A loop tyrosine, against which two of the binder's helices rested, was the most distinctive residue of this site on an archaeal CYTH domain-containing protein. The binder was a 66-residue minibinder. All structures and outcomes described here were computed from models of the interface, and none was measured.

Target sequence: MKTIKIEIEGTSPLLMNRYNIEAEMDRQKGKRITKTYDSKEEAEKSAYFTKDKKNLMIPAINIYASILNASSFHKINRRSAKSILAGSLRVMPEEVSLETKKYQIDIRPVVIQRARVLKSRARLDTWKAKFEIVYNEKLIGDAEIIRVVLEESGMRIGLMDYRPQKSGYYGTFKINRFEVQE

Starting binder sequence: MDEIVEILQILLERKDYKNAFYLLVDFVGGEFIDKLDIDVSNMEDFKSKDDVKIVKKIVNRYIKSQ

Predicted starting complex, target first:
């Protein structure tokens, strides 16, 4: 197993997509009410935070899935890169810190069951994330395939809400650092 | 086969219900959950028996629909 130290940097805003359980409770109580004075509270609940609550974070599973979705564009030894990468790499740590708690409140209208409702989400207009990929070098070989796939992940798949995979403009990123260890 | 379905199945097999829920929300969207007649209002940490039941029900509904 080898480790790659990675830094990515957003090339577009990051729009948090955590499921807001409390908004569902309010809807069931007939309280799909003005989002204006609740907008900060709703945006907060849309965001992922580290366990200690000190930072916004990206779940490692979101990065892993973004990589795997991008891997379908590539082949390793005439096989889909997806089939090899799916069993061969892990994104670490589980909570990828964004090293800040600061965000903008993104307010957009949505239609839910014939009602127009404002949806508030946390948006980071600039962002960086540092994480590691641990991979099986016996299966993958050259780490360059991981770099190429991660680069395509940042351009074509993205992260979080309103990303290219979902026909949006957000969540795109570039690689600032890709350092293969041992 | 949809790569998300494979990942979701592996996460359920590993009893990693938190990451299964996170992944479902990220790829499929919360609106899928909203359409289900499943009360999620008491979910907390993805560890209690009730939380596990809810997550498995939601994730399996998605998998079966594919």
């Amino acid at each position: 197993m080898k480790t790659i130290k990675i830094e990515i940097e957003g090339t577009s805003p990051l729009l948090m997509n955590r499921y807001n359980i409390e908004a569902e409770m309010d809807r069931q109580k007939g309280k799909r009410i003005t989002k204006t004075y609740d907008s900060k509270e709703e945006a907060e609940k849309s965001a992922y935070f580290t366990k200690d609550k000190k930072n916004l974070m990206i779940p490692a599973i979101n990065i892993y899935a973004s990589i795997l979705n991008a891997s379908s564009f590539h082949k390793i030894n005439r096989r889909s890169a997806k089939s090899i990468l799916a069993g061969s790499l892990r994104v670490m740590p589980e909570e990828v810190s964004l090293e800040t708690k600061k965000y903008q409140i993104d307010i957009r209208p949505v239609v839910i069951q014939r009602a127009r409702v404002l949806k508030s989400r946390a948006r980071l207009d600039t962002w960086k994330a540092k994480f590691e990929i641990v991979y099986n070098e016996k299966l993958i070989g050259d780490a360059e395939i991981i770099r190429v796939v991660l680069e395509e992940s940042g351009m074509r798949i993205g992260l979080m809400d309103y990303r290219p995979q979902k026909s949006g403009y957000y969540g795109t990123f570039k690689i600032n650092r890709f350092e293969v260890q041992e | 086969m949809d790569e998300i379905v494979e990942i979701l199945q592996i996460l359920l097999e590993r009893k990693d219900y938190k990451n299964a829920f996170y992944l479902l929300v990220d790829f499929v969207g919360g609106e899928f959950i909203d359409k289900l007649d499943i009360d999620v209002s008491n979910m907390e940490d993805f560890k209690s028996k009730d939380d596990v039941k809810i997550v498995k029900k939601i994730v399996n509904r998605y998998i079966k629909s594919q």

Each round introduced replacements into the baseline, the best binder up to that point, which was initially the starting design.

## Round 1

Here Gly30Asp + Asp34Leu lowered predicted binding. Both positions lay in the binder's third helix. Asp30 packed on target Tyr19 and formed a salt bridge with Lys119, but brought a negative charge near Glu24. Leu34 packed on target Glu24, relieving a similar repulsion, yet lost the aspartate's hydrogen bond to Tyr19 and salt bridge to Arg27. Those polar links may have been worth more than their substitutes. The baseline was kept.

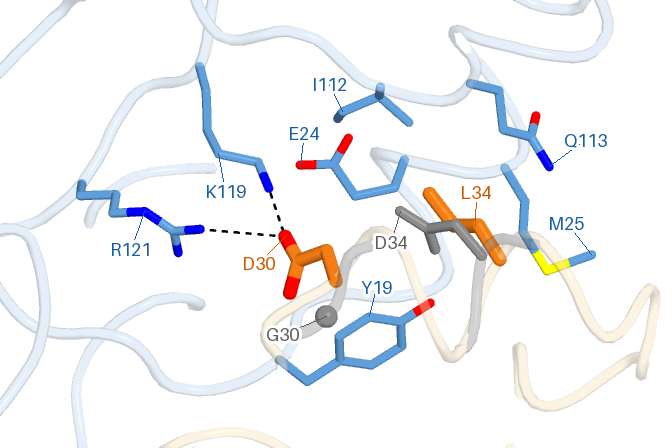
Gly30Asp + Asp34Leu near target Tyr19, Glu24 and Lys119, with old side chains in gray, new ones in orange and target residues in blue. Dashes in these pictures mark polar contacts in a single prediction; some don't hold up in repeat predictions, and the text doesn't count them.

## Round 2

In silico, Glu3Asn + Leu23Tyr reduced affinity for the target, and the pair was dropped. In the first helix, Asn3 still packed on target Lys82 but could not form the glutamate's salt bridge. In the second, Tyr23 kept the leucine's contact with target Ile61 and added Ala65. A bulky, partly polar ring may have suited this nonpolar patch poorly, although the two effects were not separated.

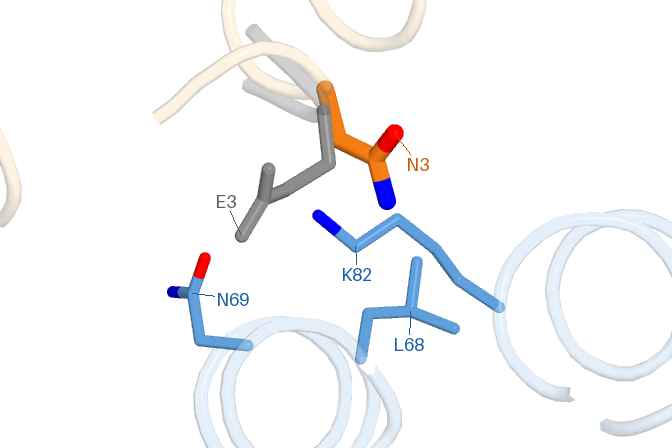
Glu3Asn beside target Leu68, Asn69 and Lys82.

## Round 3

In terms of binding the target, Glu3Asp + Asp26Asn was predicted to leave the binder far inferior to the baseline. Asp3 retained the salt bridge to target Lys82 but not the packing. Asn26, in the second helix, preserved the contacts with target Asn17 and Asn62 while losing the salt bridge to Arg163 and a backbone hydrogen bond to Lys166. Removing the arginine's charge partner was a plausible cause.

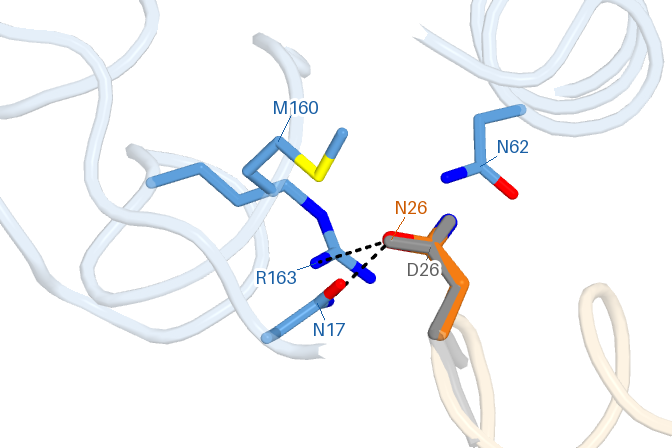
Asp26Asn among target Asn17, Asn62, Met160 and Arg163.

## Round 4

Here Asp26Glu + Val40Ile sharply lowered modelled binding. Glu26 kept the salt bridge to target Arg163 and added hydrogen bonds to Asn62 and the Met160 backbone. Ile40, in a binder loop, packed on target Tyr19, Ile21 and Met25, where valine had made little contact. However, binder Leu11, Phe27 and Ser41 lost contacts with target Ile61, Lys166 and Met25, respectively. The longer side chains may have displaced the binder, and charge at position 26 did not by itself protect the fit.

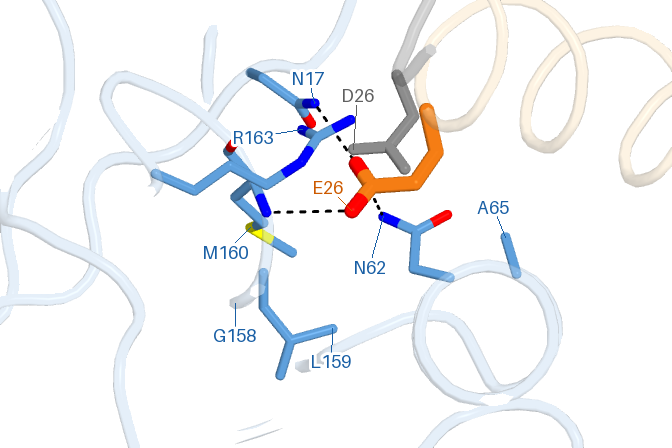
Asp26Glu near target Asn17, Asn62, Met160 and Arg163.

## Round 5

Computed affinity for the target fell steeply with Asp26Asn + Gly30Gln. Gln30 packed on target Tyr19 and Asn20 and hydrogen-bonded to the latter's backbone. Asn26 made only neutral hydrogen bonds to target Arg163 in place of the salt bridge. The recurrence of a large decline with a different accompanying replacement cast suspicion on Asp26Asn.

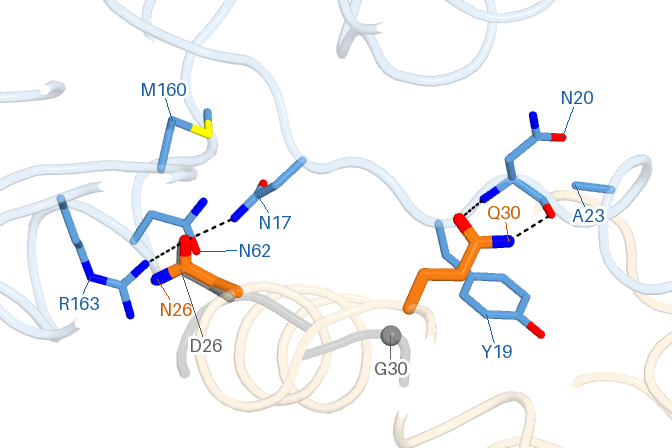
Asp26Asn + Gly30Gln with target Asn17, Tyr19, Asn20, Asn62 and Arg163.

## Round 6

With Asn19His + Tyr22Gln, both in the second helix, the binder was expected to bind much less well than the baseline. His19 reproduced the asparagine's packing on target Ile61 and hydrogen bond to Glu94. Gln22 only grazed the surface, whereas the tyrosine ring had lain against target Tyr48 and Pro59. Loss of this aromatic packing was the likelier explanation, and new hydrogen bonds from binder Arg14 to target Tyr64 and Ala86 did not compensate.

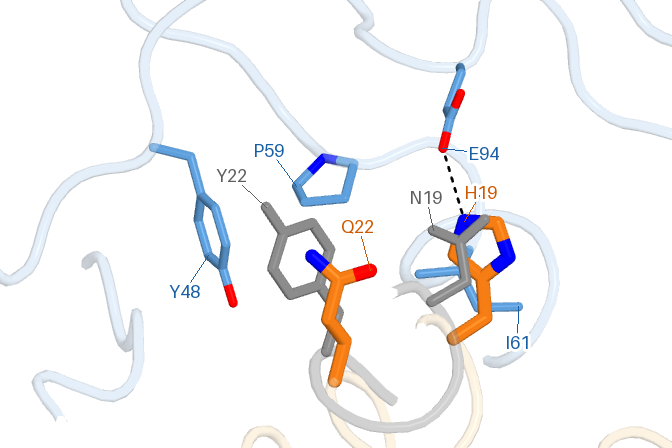
Asn19His + Tyr22Gln facing target Tyr48, Pro59, Ile61 and Glu94.

## Round 7

Here Phe21Leu + Asp26Asn greatly weakened predicted binding. The variant could not be placed reliably on the target, so its contacts were unknown. It lacked both the second-helix ring that had packed on target Tyr19 and the charge that had paired with Arg163. Given the earlier results with Asn26, the effect of Leu21 could not be judged.

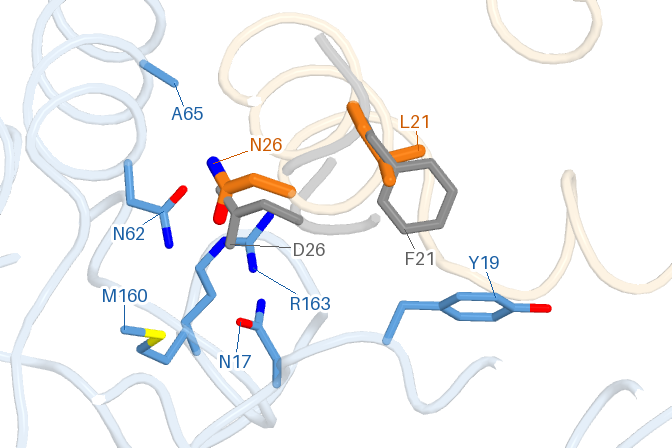
Phe21Leu + Asp26Asn with target Asn17, Tyr19, Asn62 and Arg163.

## Round 8

In silico, Asp26Thr + Asp34Trp caused a large loss of affinity. Again the model gave no dependable binding arrangement. Both carboxylates that had paired with target arginines, Arg163 and Arg27, were gone, and neither a short neutral side chain nor a large indole could supply such a charge.

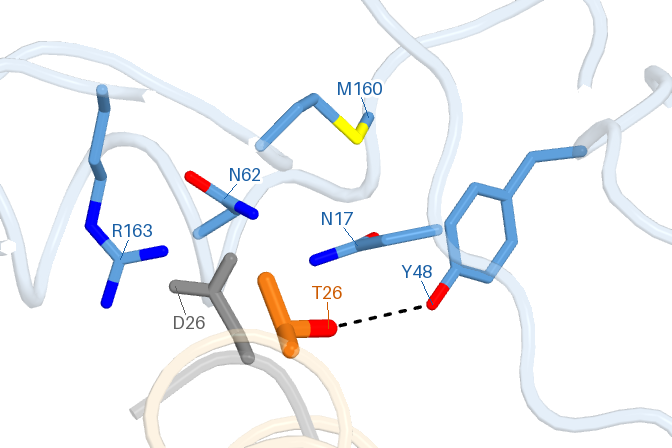
Asp26Thr near target Asn17, Asn62 and Arg163.

## Round 9

For target binding, Leu11Ile + Val40Tyr placed the binder below the baseline in the predictions. Ile11, in the first helix, packed on target Ile61 as leucine had. Tyr40 spread across target Ile21, Glu24, Met25 and Gln28, and its backbone hydrogen-bonded to Gln28. Meanwhile, binder Lys18 lost its salt bridge to target Glu94, and binder Ser41 left target Met25. The extra bulk may have been accommodated at the expense of other contacts.

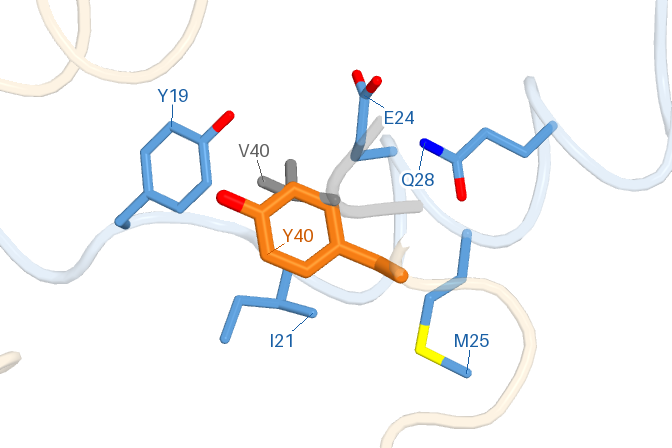
Val40Tyr against target Tyr19, Ile21, Glu24, Met25 and Gln28.

## Round 10

Here Leu23Phe + Val28Asn lowered computed binding substantially, and no credible placement emerged. In the baseline, Leu23 had packed on target Ile61, while Val28, also in the second helix, had only brushed target Lys166. The ring might have crowded the interface, or asparagine, a poor helix former, might have unsettled the binder.

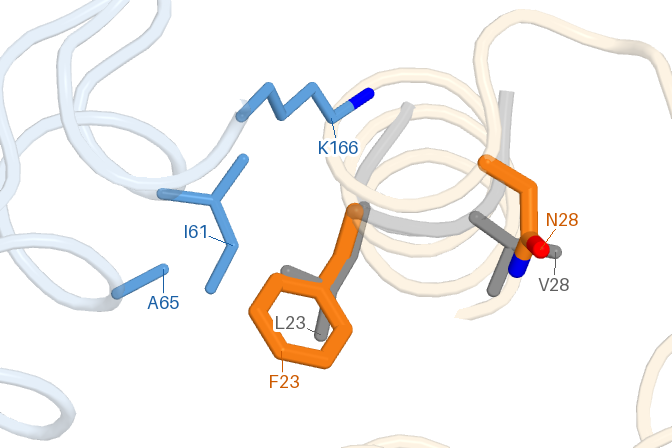
Leu23Phe + Val28Asn near target Ile61, Ala65 and Lys166.

## Round 11

Modelled affinity for the target dropped markedly with Asn19Lys + Leu23Trp, and the binder's position was again uncertain. Both original residues had packed on target Ile61, and binder Asn19 had also hydrogen-bonded to target Glu94. All three aromatics tried at position 23 had now accompanied a decline, suggesting limited room there, although none was tested alone.

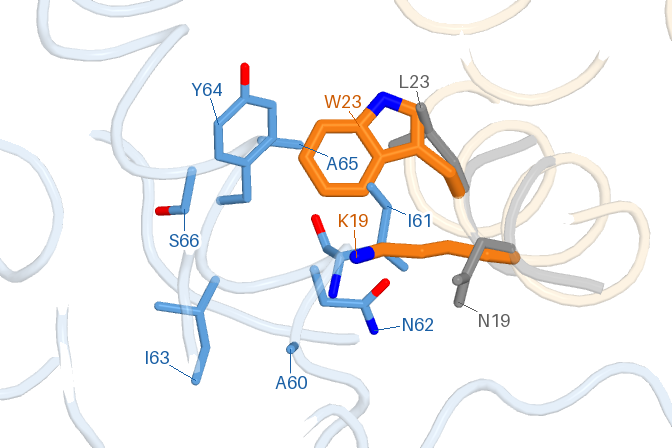
Asn19Lys + Leu23Trp laid onto the earlier design's pose, beside target Ile61, Asn62, Tyr64 and Ala65.

## Round 12

In terms of binding, Val28Trp + Ile33Val was predicted to make the binder much poorer than the baseline. Trp28 remained at the fringe of target Lys166, and Val33, in the third helix, still packed on target Tyr19. Binder Phe27 lost its contact with target Asn69, but these small changes did not explain so large an effect. The starting design remained the baseline.

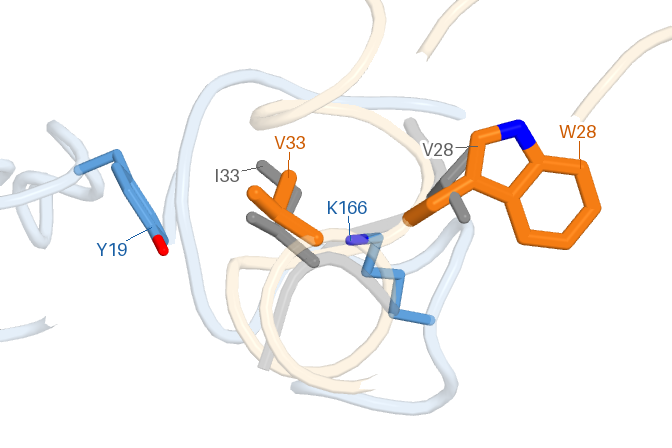
Val28Trp + Ile33Val with target Tyr19 and Lys166.

## Round 13

Here Ile4Thr + Phe27His raised predicted binding. Thr4 lightly touched target Asn69 from a first-helix position that had made no steady contact. His27, in the second helix, kept the backbone hydrogen bond to target Lys166 but gave up the phenylalanine's packing on Ala65, Asn69 and Gln165. Binder Asp34 and Val40 gained packing on target Tyr19 and Glu24, respectively. Smaller, more polar side chains may have suited this largely polar surface and let the binder settle differently. Neither could be credited alone, and both entered the new baseline.

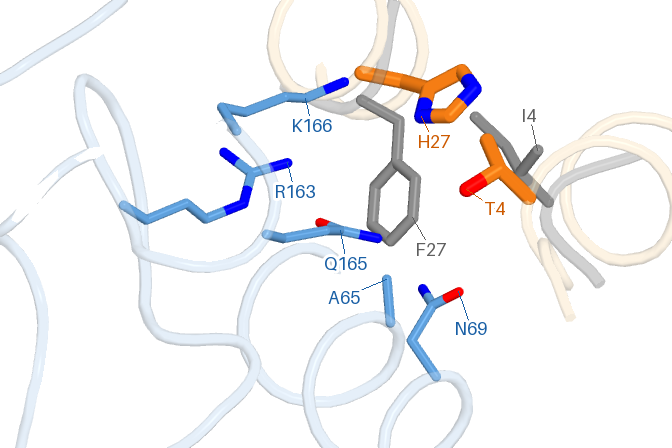
Ile4Thr + Phe27His near target Ala65, Asn69, Gln165 and Lys166.

## Round 14

In silico, Gly30Ser + Val40Thr left affinity essentially unchanged. Ser30 packed on target Tyr19, which glycine had hardly reached. Thr40 exchanged the valine's packing on target Glu24 for Tyr19 and Ile21, and hydrogen-bonded to the Ile21 backbone. Binder Phe21 gained contact with target Ile21 as binder Met43 lost it. These exchanges apparently balanced, and the pair was not adopted.

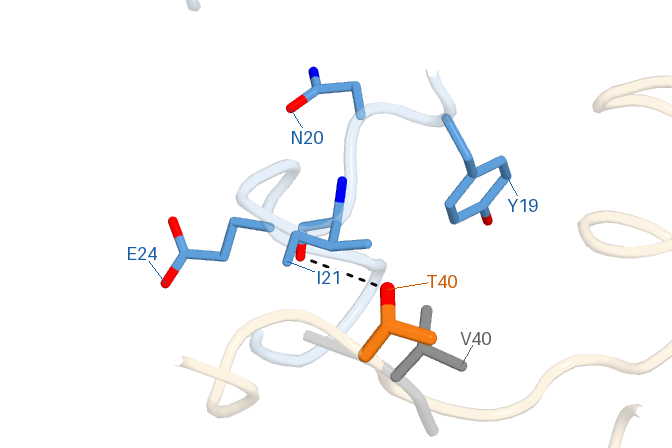
Val40Thr beside target Tyr19, Asn20, Ile21 and Glu24.

## Round 15

With Gly30Ser + Asp34Ala, the binder was expected to be inferior to the baseline at binding the target. Ser30 again packed on target Tyr19. Ala34 avoided the repulsion from target Glu24 but lost both the packing and the hydrogen bond to Tyr19. Because Ser30 had been tolerated in the preceding round, the alanine was the more probable cause, in keeping with the earlier declines when Asp34 was replaced.

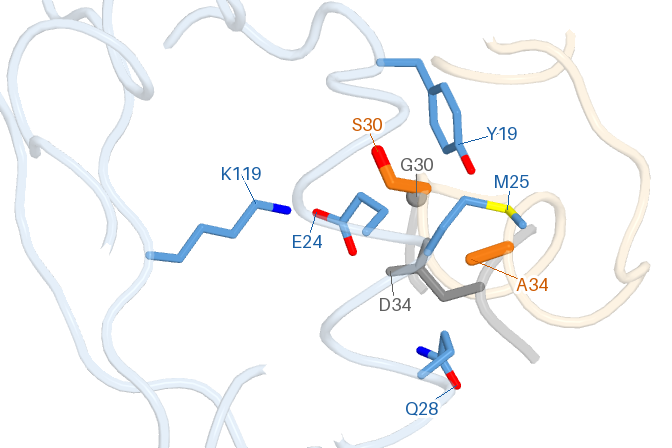
Gly30Ser + Asp34Ala near target Tyr19, Glu24 and Gln28.

## Round 16

Here Asp26Tyr + His27Trp severely reduced modelled binding. Tyr26 packed on target Asn62, Ala65, Ser66 and Arg163 and hydrogen-bonded to the Gly158 backbone, but forfeited the salt bridge to Arg163 and the hydrogen bond to Asn17. Trp27 packed on target Gln165 and lost the backbone bond to Lys166. Broader packing apparently could not stand in for these polar interactions.

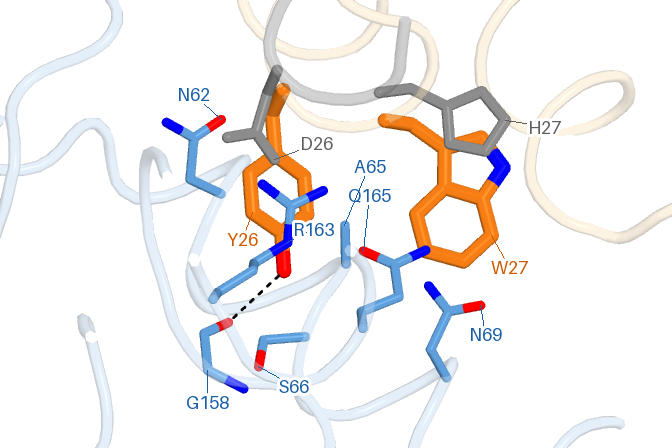
Asp26Tyr + His27Trp among target Asn62, Ala65, Ser66, Arg163 and Gln165.

## Round 17

Computed affinity for the target was about the same with Gly30Ser + Phe46Tyr. Ser30 once more rested on target Tyr19, while loop position 46 made no persistent target contact with either ring. The serine's added contact therefore seemed to be worth little, and the baseline was retained.

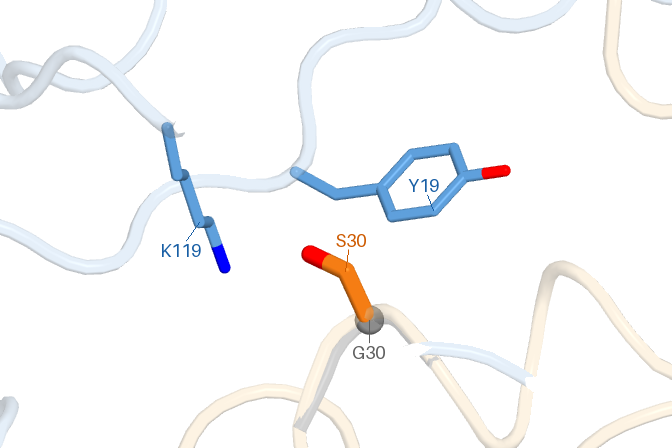
Gly30Ser beside target Tyr19 and Lys119.

## Round 18

In terms of binding the target, Glu3Ala + Met43Leu was predicted to make the binder superior to the baseline. Ala3 gave up the glutamate's salt bridge to target Lys82 and its packing on Ser72 and Lys82, and lay against Leu68 and Asn69. Binder Thr4 gained a hydrogen bond to target Asn69. Leu43, in a loop, only skimmed target Ile21, on which methionine had packed. A small, helix-favoring alanine may have let the first helix sit closer, although its contribution was not isolated. Both replacements were carried forward.

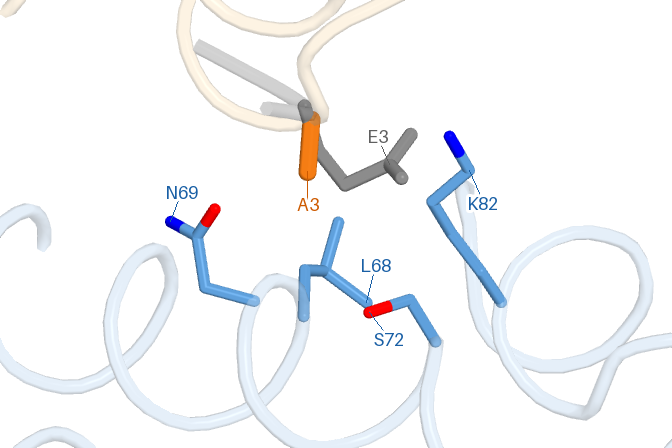
Glu3Ala with target Leu68, Asn69, Ser72 and Lys82.

## The final design and the target's preferences

The best design overall carried Glu3Ala + Ile4Thr + Phe27His + Met43Leu. It was predicted to bind far better than the starting design, and its interface was modelled with confidence.

Final binder sequence: MDATVEILQILLERKDYKNAFYLLVDHVGGEFIDKLDIDVSNLEDFKSKDDVKIVKKIVNRYIKSQ

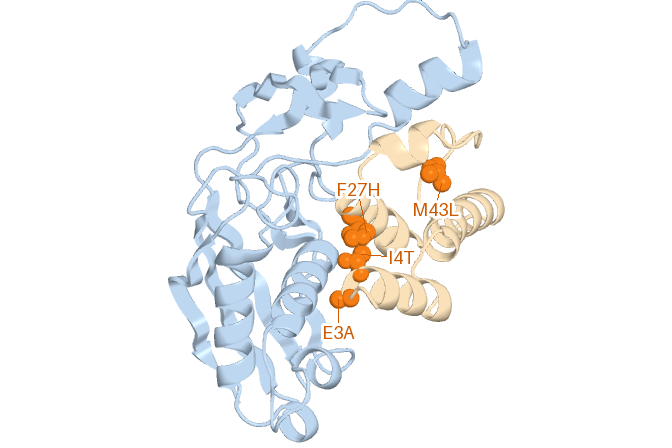
The whole final complex, with the target in pale blue, the binder in pale orange and side chains differing from the start as orange spheres.

The predictions favored an interface centered on the binder's second helix, although paired replacements made each assignment an inference. The clearest preference was for aspartate at position 26, a short carboxylate that paired with target Arg163 and hydrogen-bonded to Asn17. Every variant with a neutral or longer side chain there fared far worse. The models also favored an aromatic ring at 22 against target Tyr48 and Pro59, leucine at 23 against Ile61 and Ala65, and aspartate at 34 to hydrogen-bond with Tyr19, despite the nearby Glu24.

Around this core, binder Phe21, Val25 and Ile33 covered target Tyr19, binder Ile7 and Leu11 lay along the target helix bearing Ile61 and Leu68, and binder Lys18 and Asn19 engaged target Glu94. Near target Asn69, the predictions favored smaller residues, namely alanine at 3, threonine at 4 and histidine at 27. The salt bridge from position 3 was dispensable, and in the final model binder Glu6 paired with target Lys82. The changes to avoid were replacement of either aspartate, loss of the ring at 22, and added bulk at 23, 28 or 40, since larger side chains often gained local contacts while predicted binding fell.